Reading the interface of a minibinder and a Leptospira VapC toxin

The surface this binder covers is mostly helical, with hydrophobic side chains lying among glutamates and lysines. It belongs to a VapC family toxin from a Leptospira type II toxin-antitoxin system. All structures and binding outcomes described here come from computation, and none has been measured.

The target sequence: MNYLIDTHCILWCISDPEKLSKNVLKIIENSSNRIIVSSISLWEIALKIRLKKLEISGFKEENIPELLTKMNIEIMDFSGDEAILFSKFELLDHKDPFDLFLIYLSIKRNYTLISRDSVISKMKLKGFKTIW

The 93-residue starting minibinder: SSIVEKIKRLAASLKNDPENEINLSLLYWFLKIAYRGGTPAFRQAIETIKRLAERNGNEELKEEAEHEKSFSKEEIEEIMKAIRESQKRLAAQ

Each candidate mutates the reference, meaning the best binder so far, and is compared with it.

What do Leu26→Val and Arg36→Glu do in the binder's second helix? Leu26 rests against target Leu67, Lys70 and Met71, and Arg36 against target Lys22 and Leu25. Predicted binding is greatly improved, and this candidate becomes the reference. Val26 keeps only Lys70 and Glu36 only Leu25, while binder Trp29 gains a hydrogen bond to the target's Met71 backbone. Removing a positive charge near Lys22 may help, as may a smaller residue at 26, but neither mutation is tested alone.

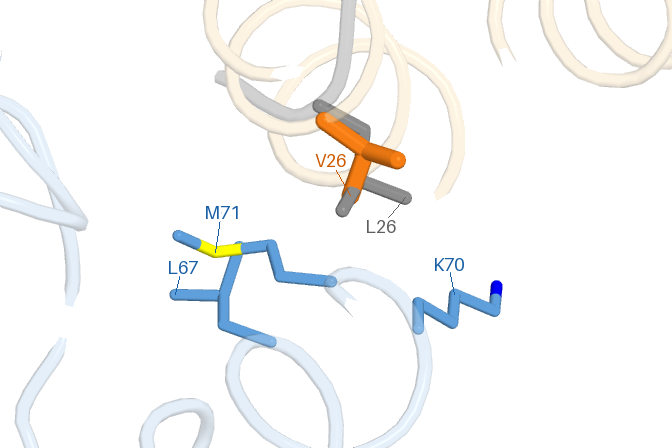
Leu26→Val, with the old side chain gray, the new one orange, and target Leu67, Lys70 and Met71 blue. Throughout, dashed lines are the polar contacts of just the one model drawn; the description keeps to bonds found in a majority of the models.

How do Ile22→Leu and Val26→Asp fare in the same helix? Ile22 touches target Asn63, Glu66 and Leu67, and Val26 touches Lys70. The modelled interaction gets much weaker. No reliable pose emerges, so contacts cannot explain the result, though placing a carboxylate near hydrophobic side chains is plausibly costly.

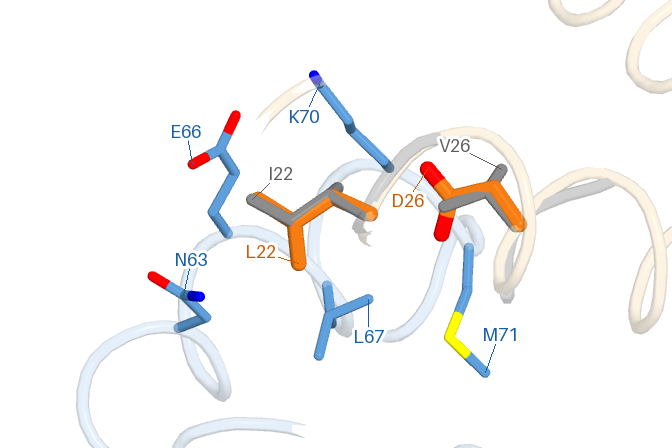
Ile22→Leu and Val26→Asp, laid onto the reference pose, with target Asn63, Glu66, Leu67, Lys70 and Met71.

What follows from Arg84→Glu in the fifth helix? Arg84 hydrogen-bonds to the target's Ser15 backbone and forms a salt bridge with its Glu18. The mutation is predicted to impair binding severely. Both links vanish and Glu84 sits near Glu18, so attraction probably turns into repulsion.

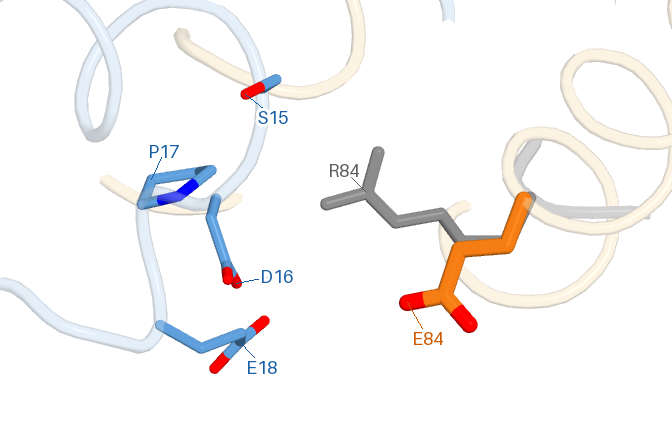
Arg84→Glu with target Ser15, Asp16, Pro17 and Glu18.

What about Trp29→Thr in the second helix? The indole contacts target Cys13, Pro17, Leu20, Ile28, Met71 and Ile73. Predicted binding is sharply reduced. Thr29 hydrogen-bonds to the Cys13 backbone but packs against only Pro17 and Met71, and seems too small to fill this hydrophobic site.

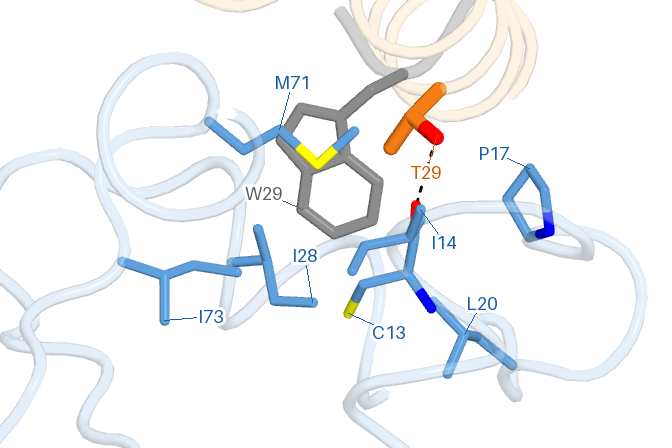
Trp29→Thr with target Cys13, Pro17, Leu20, Ile28, Met71 and Ile73.

How does the pair Phe30→Gln and Lys32→Arg compare? Phe30 lies against target Lys70 and Met71, and Lys32 against target Pro17 and Leu25. The modelled interaction gets weaker. Arg32 keeps both partners, whereas Gln30 only grazes Lys70. Lost aromatic packing may outweigh new hydrogen bonds elsewhere, although either mutation could contribute.

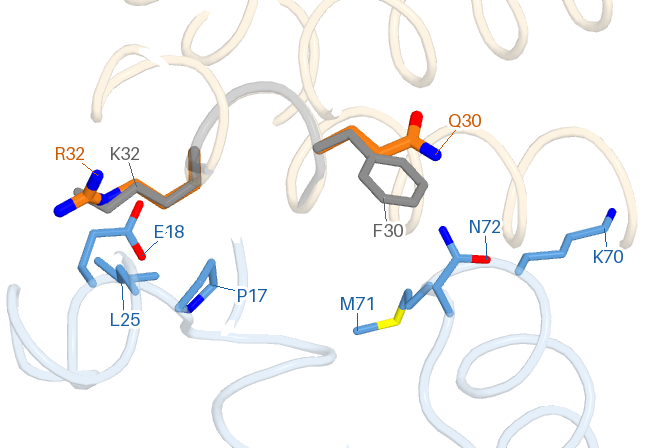
Phe30→Gln and Lys32→Arg with target Pro17, Leu25, Lys70 and Met71.

What happens with Pro40→Arg, early in the third helix? Pro40 only brushes target Glu29 and Ser31. This mutation is predicted to improve binding, and it joins Val26 and Glu36 in the reference. Arg40 packs against both target residues and hydrogen-bonds to the backbone of target Ile28 and Glu29. The binder's backbone at positions 39, 40 and 41 also bonds to Glu29. Proline lacks an amide hydrogen, so replacing it probably helps this helix end engage the glutamate.

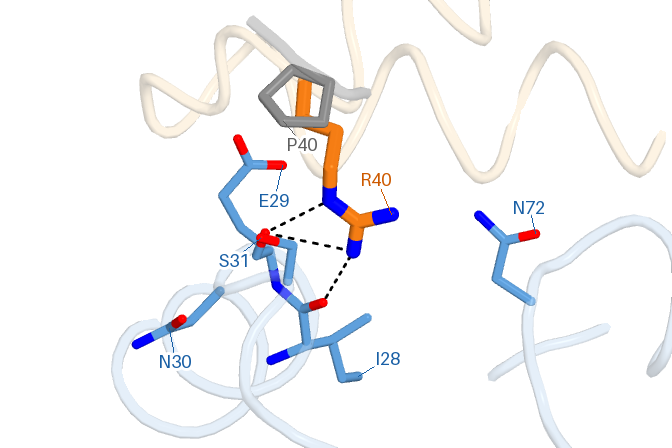
Pro40→Arg with target Ile28, Glu29 and Ser31.

Where do Ile33→Trp and Glu36→Val lead? These second-helix residues touch target Glu29 and Lys22, respectively. Predicted binding is greatly reduced. Trp33 spreads over target Pro17, Leu20, Leu25, Ile28 and Glu29, but binder Tyr28 and Trp29 lose their hydrogen bonds to the target. The added ring may crowd Trp29's site and shift the binder.

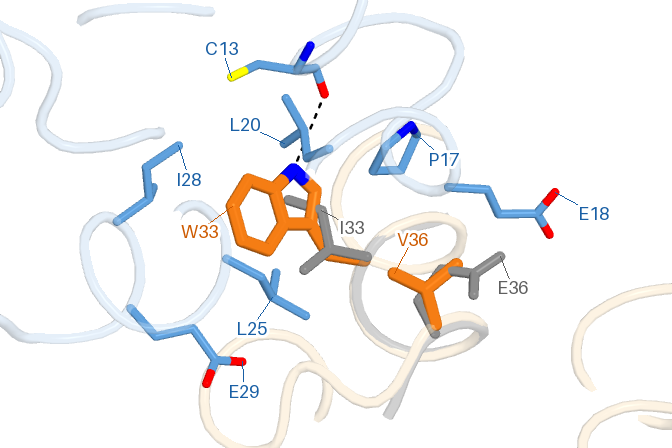
Ile33→Trp and Glu36→Val, with the old binder laid onto the new pose, beside target Pro17, Leu20, Leu25, Ile28 and Glu29.

What is the effect of Tyr28→Arg with Gln44→Lys? Tyr28 rests on target Pro17 and Glu18 and hydrogen-bonds to the latter, while Gln44, in the third helix, skims target Asn72. Together they are predicted to impair binding. Arg28 bonds to the target's Ser15 backbone, binder Arg84 loses that same bond, and Lys44 finds no lasting partner. The two arginines may compete, with the ring's packing lost as well.

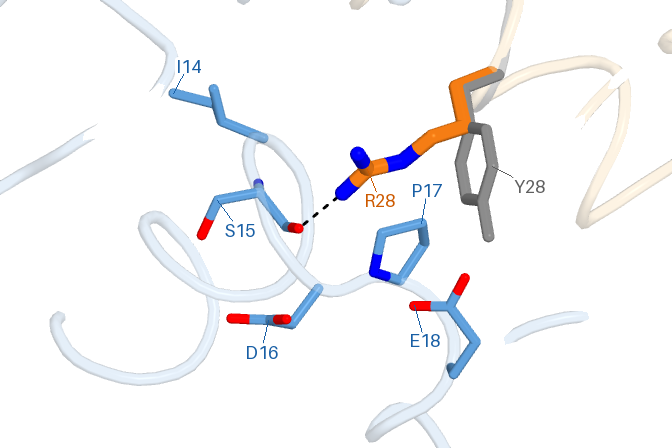
Tyr28→Arg with target Ser15, Pro17 and Glu18.

How does Arg40→Ser fare? Arg40 engages target Ile28, Glu29 and Ser31. The modelled interaction weakens. Ser40 makes no stable contact, and its neighbours lose their backbone bonds to Glu29. Since serine has an amide hydrogen too, arginine's advantage appears to depend on its side chain.

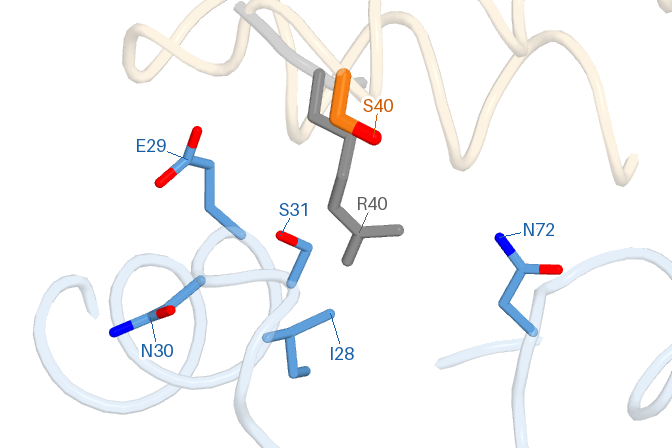
Arg40→Ser with target Ile28, Glu29 and Ser31.

What does Gly37→Gln do in the loop between the second and third helices? Gly37 has no steady contact with the target. Predicted binding is reduced. Gln37 reaches target Lys26, but binder Thr39 loses its backbone bond to target Glu29. Glycine may permit a turn that positions the next helix.

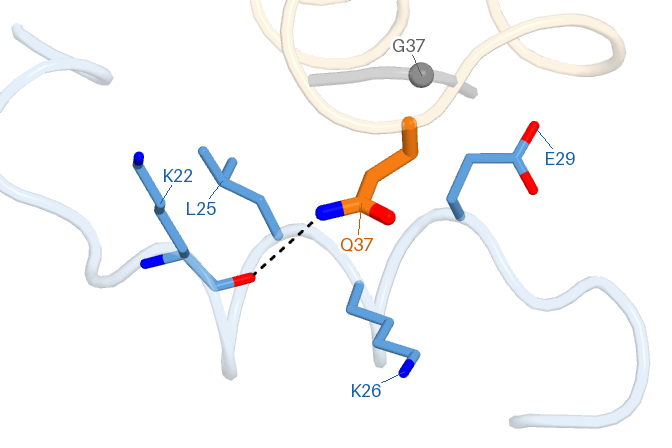
Gly37→Gln with target Lys22, Leu25, Lys26 and Glu29.

And Phe30→Leu with Gly38→Glu? Phe30 contacts target Lys70 and Met71, and the loop's Gly38 lightly touches target Glu29. The modelled interaction becomes far weaker. Leu30 holds neither partner, Glu38 presses against the like-charged Glu29, and binder Thr39 and Arg40 lose their backbone bonds to it. Lost packing and repulsion could both contribute.

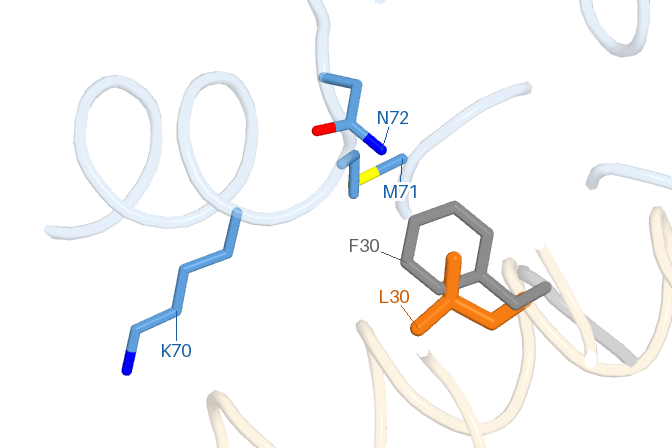
Phe30→Leu with target Lys70, Met71 and Asn72.

What comes of Val26→Glu and Thr39→Tyr? Val26 touches target Lys70, and the Thr39 backbone bonds to target Glu29. The pair is predicted to impair binding greatly. Glu26 still touches Lys70 but forms no salt bridge, and Tyr39 loses the backbone bond. Position 26 may prefer a nonpolar residue, and threonine generally suits a helix start better than tyrosine.

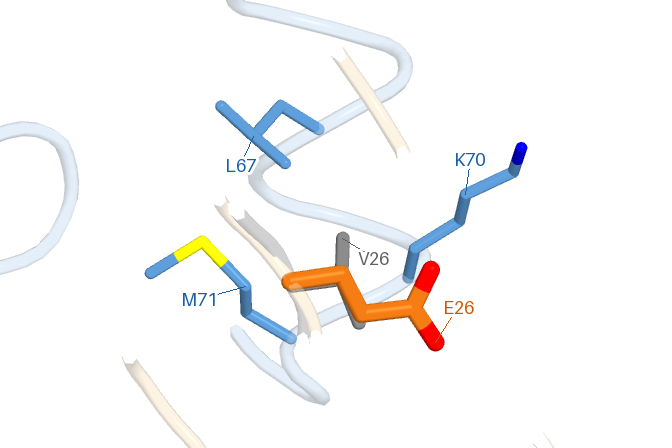
Val26→Glu with target Leu67, Lys70 and Met71.

How do Ile22→Val and Arg40→Pro compare with the reference? Ile22 meets target Asn63, Glu66 and Leu67, and Arg40 meets target Ile28, Glu29 and Ser31. Predicted binding is reduced. Val22 keeps its partners, while Pro40 hardly reaches Glu29. The earlier comparison of proline and arginine points to position 40 as the likelier cause.

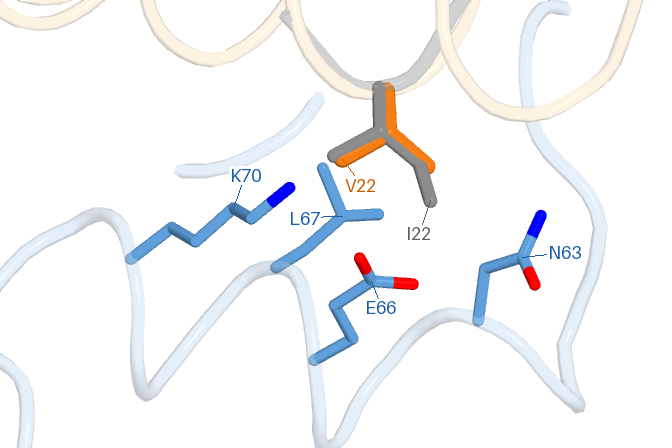
Ile22→Val with target Asn63, Glu66 and Leu67.

What if Thr39→Tyr accompanies Arg40→Asp? Both original residues hydrogen-bond to target Glu29. The modelled interaction gets much weaker. Neither replacement stays in contact, and binder Ala41 loses its backbone bond too. An aspartate is probably a poor neighbour for Glu29, though the tyrosine may share responsibility.

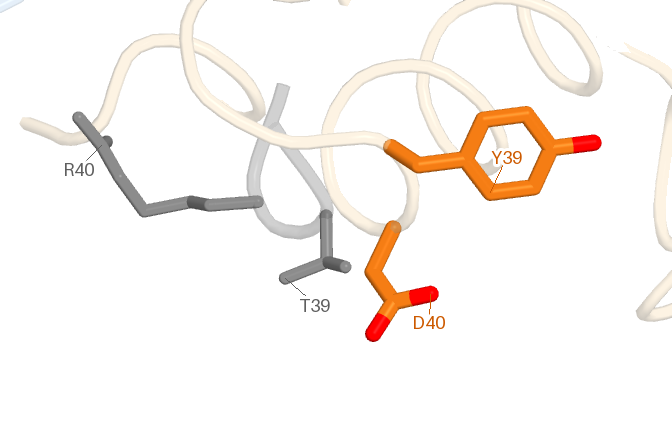
Thr39→Tyr and Arg40→Asp, with the old binder laid onto the new pose.

What results from Ile22→Leu and Ala41→Lys? Ile22 lies on target Asn63, Glu66 and Leu67, and the Ala41 backbone bonds to target Glu29. This combination is predicted to impair binding. Leu22 trades Asn63 for target Lys70, and Lys41 touches Glu29 without the bond. Binder Arg40 gains a salt bridge to Glu29 but lets go of that residue's backbone, perhaps a poor exchange.

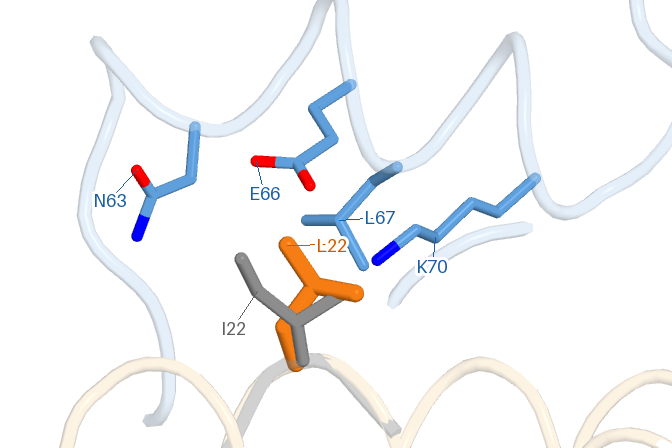
Ile22→Leu with target Asn63, Glu66, Leu67 and Lys70.

How about Lys32→Trp with Gln44→Met? Lys32 contacts target Pro17 and Leu25, and Gln44 grazes target Asn72. Predicted binding is essentially unchanged, so the reference stays. Met44 remains marginal. Trp32 adds contact with target Glu18 and a bond to the Pro17 backbone, but losses at binder Phe30, Ile33 and Arg40 may offset these gains.

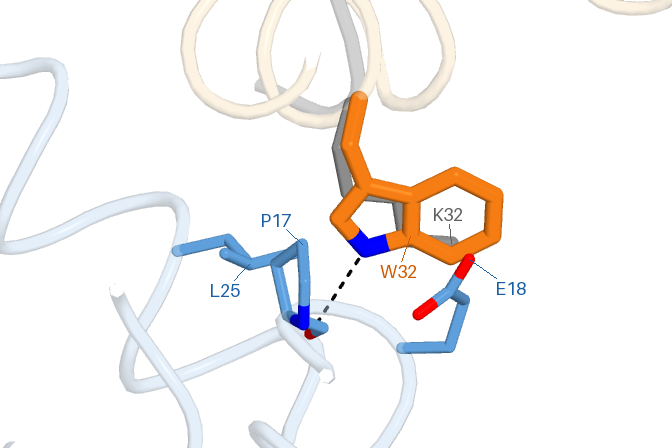
Lys32→Trp with target Pro17, Glu18 and Leu25.

What does Ala41→Glu do alone? Ala41 bonds to target Glu29 through its backbone. The modelled interaction gets weaker. Glu41 puts a negative charge near Glu29, and the binder's backbone bonds from positions 39 and 41 disappear, which suggests repulsion.

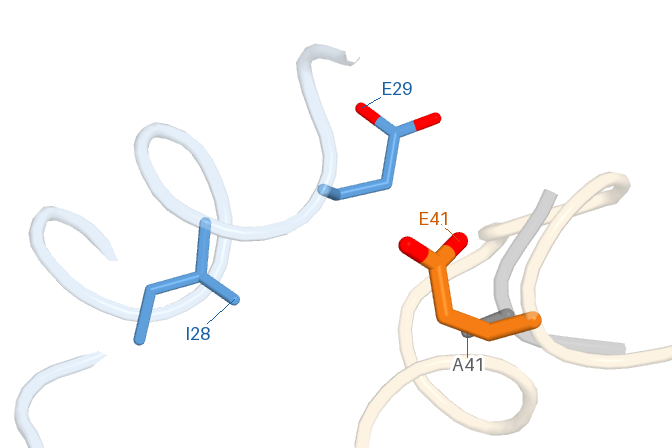
Ala41→Glu with target Ile28 and Glu29.

How does a candidate with Glu21→Asp and Ala41→Tyr fare? Glu21, in the second helix, just reaches target Lys60, while Ala41 bonds to target Glu29. Predicted binding is reduced. Asp21 has no persistent contact, Tyr41 bonds to the target's Ile28 backbone instead, and binder Thr39 releases Glu29. Bulk at 41 may unseat the helix end, though its effect is not isolated.

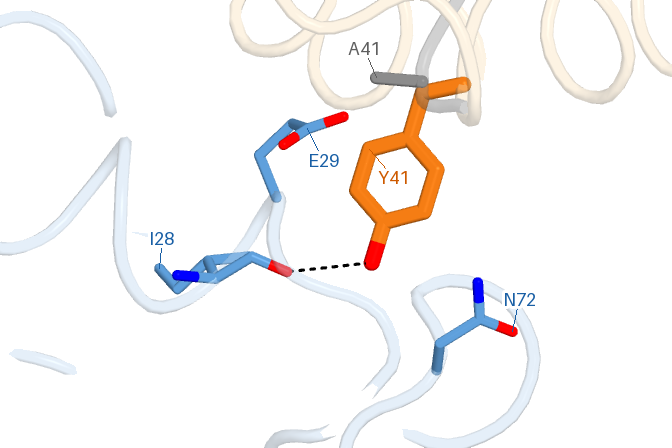
Ala41→Tyr with target Ile28, Glu29 and Asn72.

What do Ile22→Ser and Ala41→His bring? Ile22 sits against target Asn63, Glu66 and Leu67, and Ala41 bonds to target Glu29. They are predicted to impair binding severely. Ser22 makes only glancing contacts, and His41 touches Glu29 without the backbone bond. Lost hydrophobic packing probably compounds a disturbed helix end.

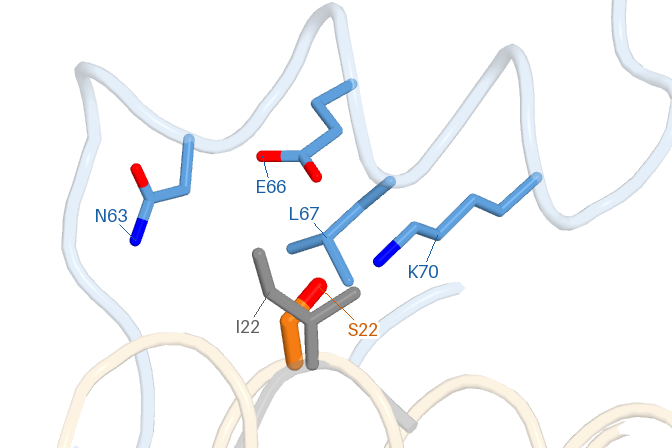
Ile22→Ser with target Asn63, Glu66, Leu67 and Lys70.

The best design overall carries Leu26→Val, Arg36→Glu and Pro40→Arg. Its interface is modelled with confidence, and its predicted binding is greatly improved over the start.

Its sequence: SSIVEKIKRLAASLKNDPENEINLSVLYWFLKIAYEGGTRAFRQAIETIKRLAERNGNEELKEEAEHEKSFSKEEIEEIMKAIRESQKRLAAQ

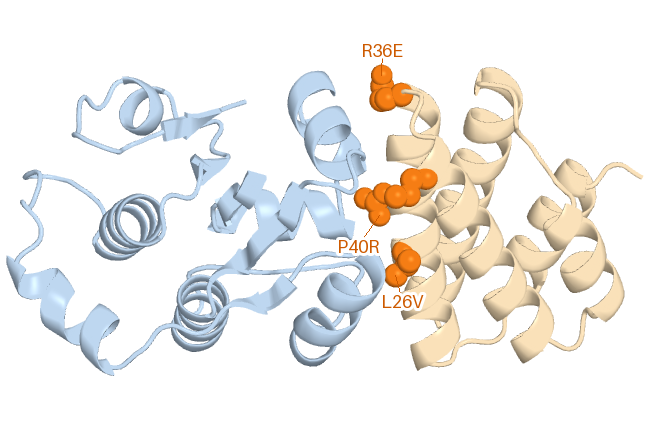
The final complex, with the target pale blue, the binder pale orange and the side chains that differ from the start as orange spheres.

Against this target, the predictions favor a second helix centred on a large aromatic, Trp29, flanked by the rings of Tyr28 and Phe30 and the branched, nonpolar Ile22, Val26 and Ile33. Glu36 lies beside target Lys22, although its benefit is seen only together with Val26. Position 32 appears to accept either lysine or tryptophan.

The predictions also favor two binder arginines: Arg84 pairing with target Glu18, and Arg40 helping the backbone of positions 39 to 41 hold target Glu29, with glycines in the preceding loop and a small residue at 41. They argue against acidic side chains near those target glutamates, against shrinking the aromatics, and against added bulk that wins contacts at the expense of existing hydrogen bonds.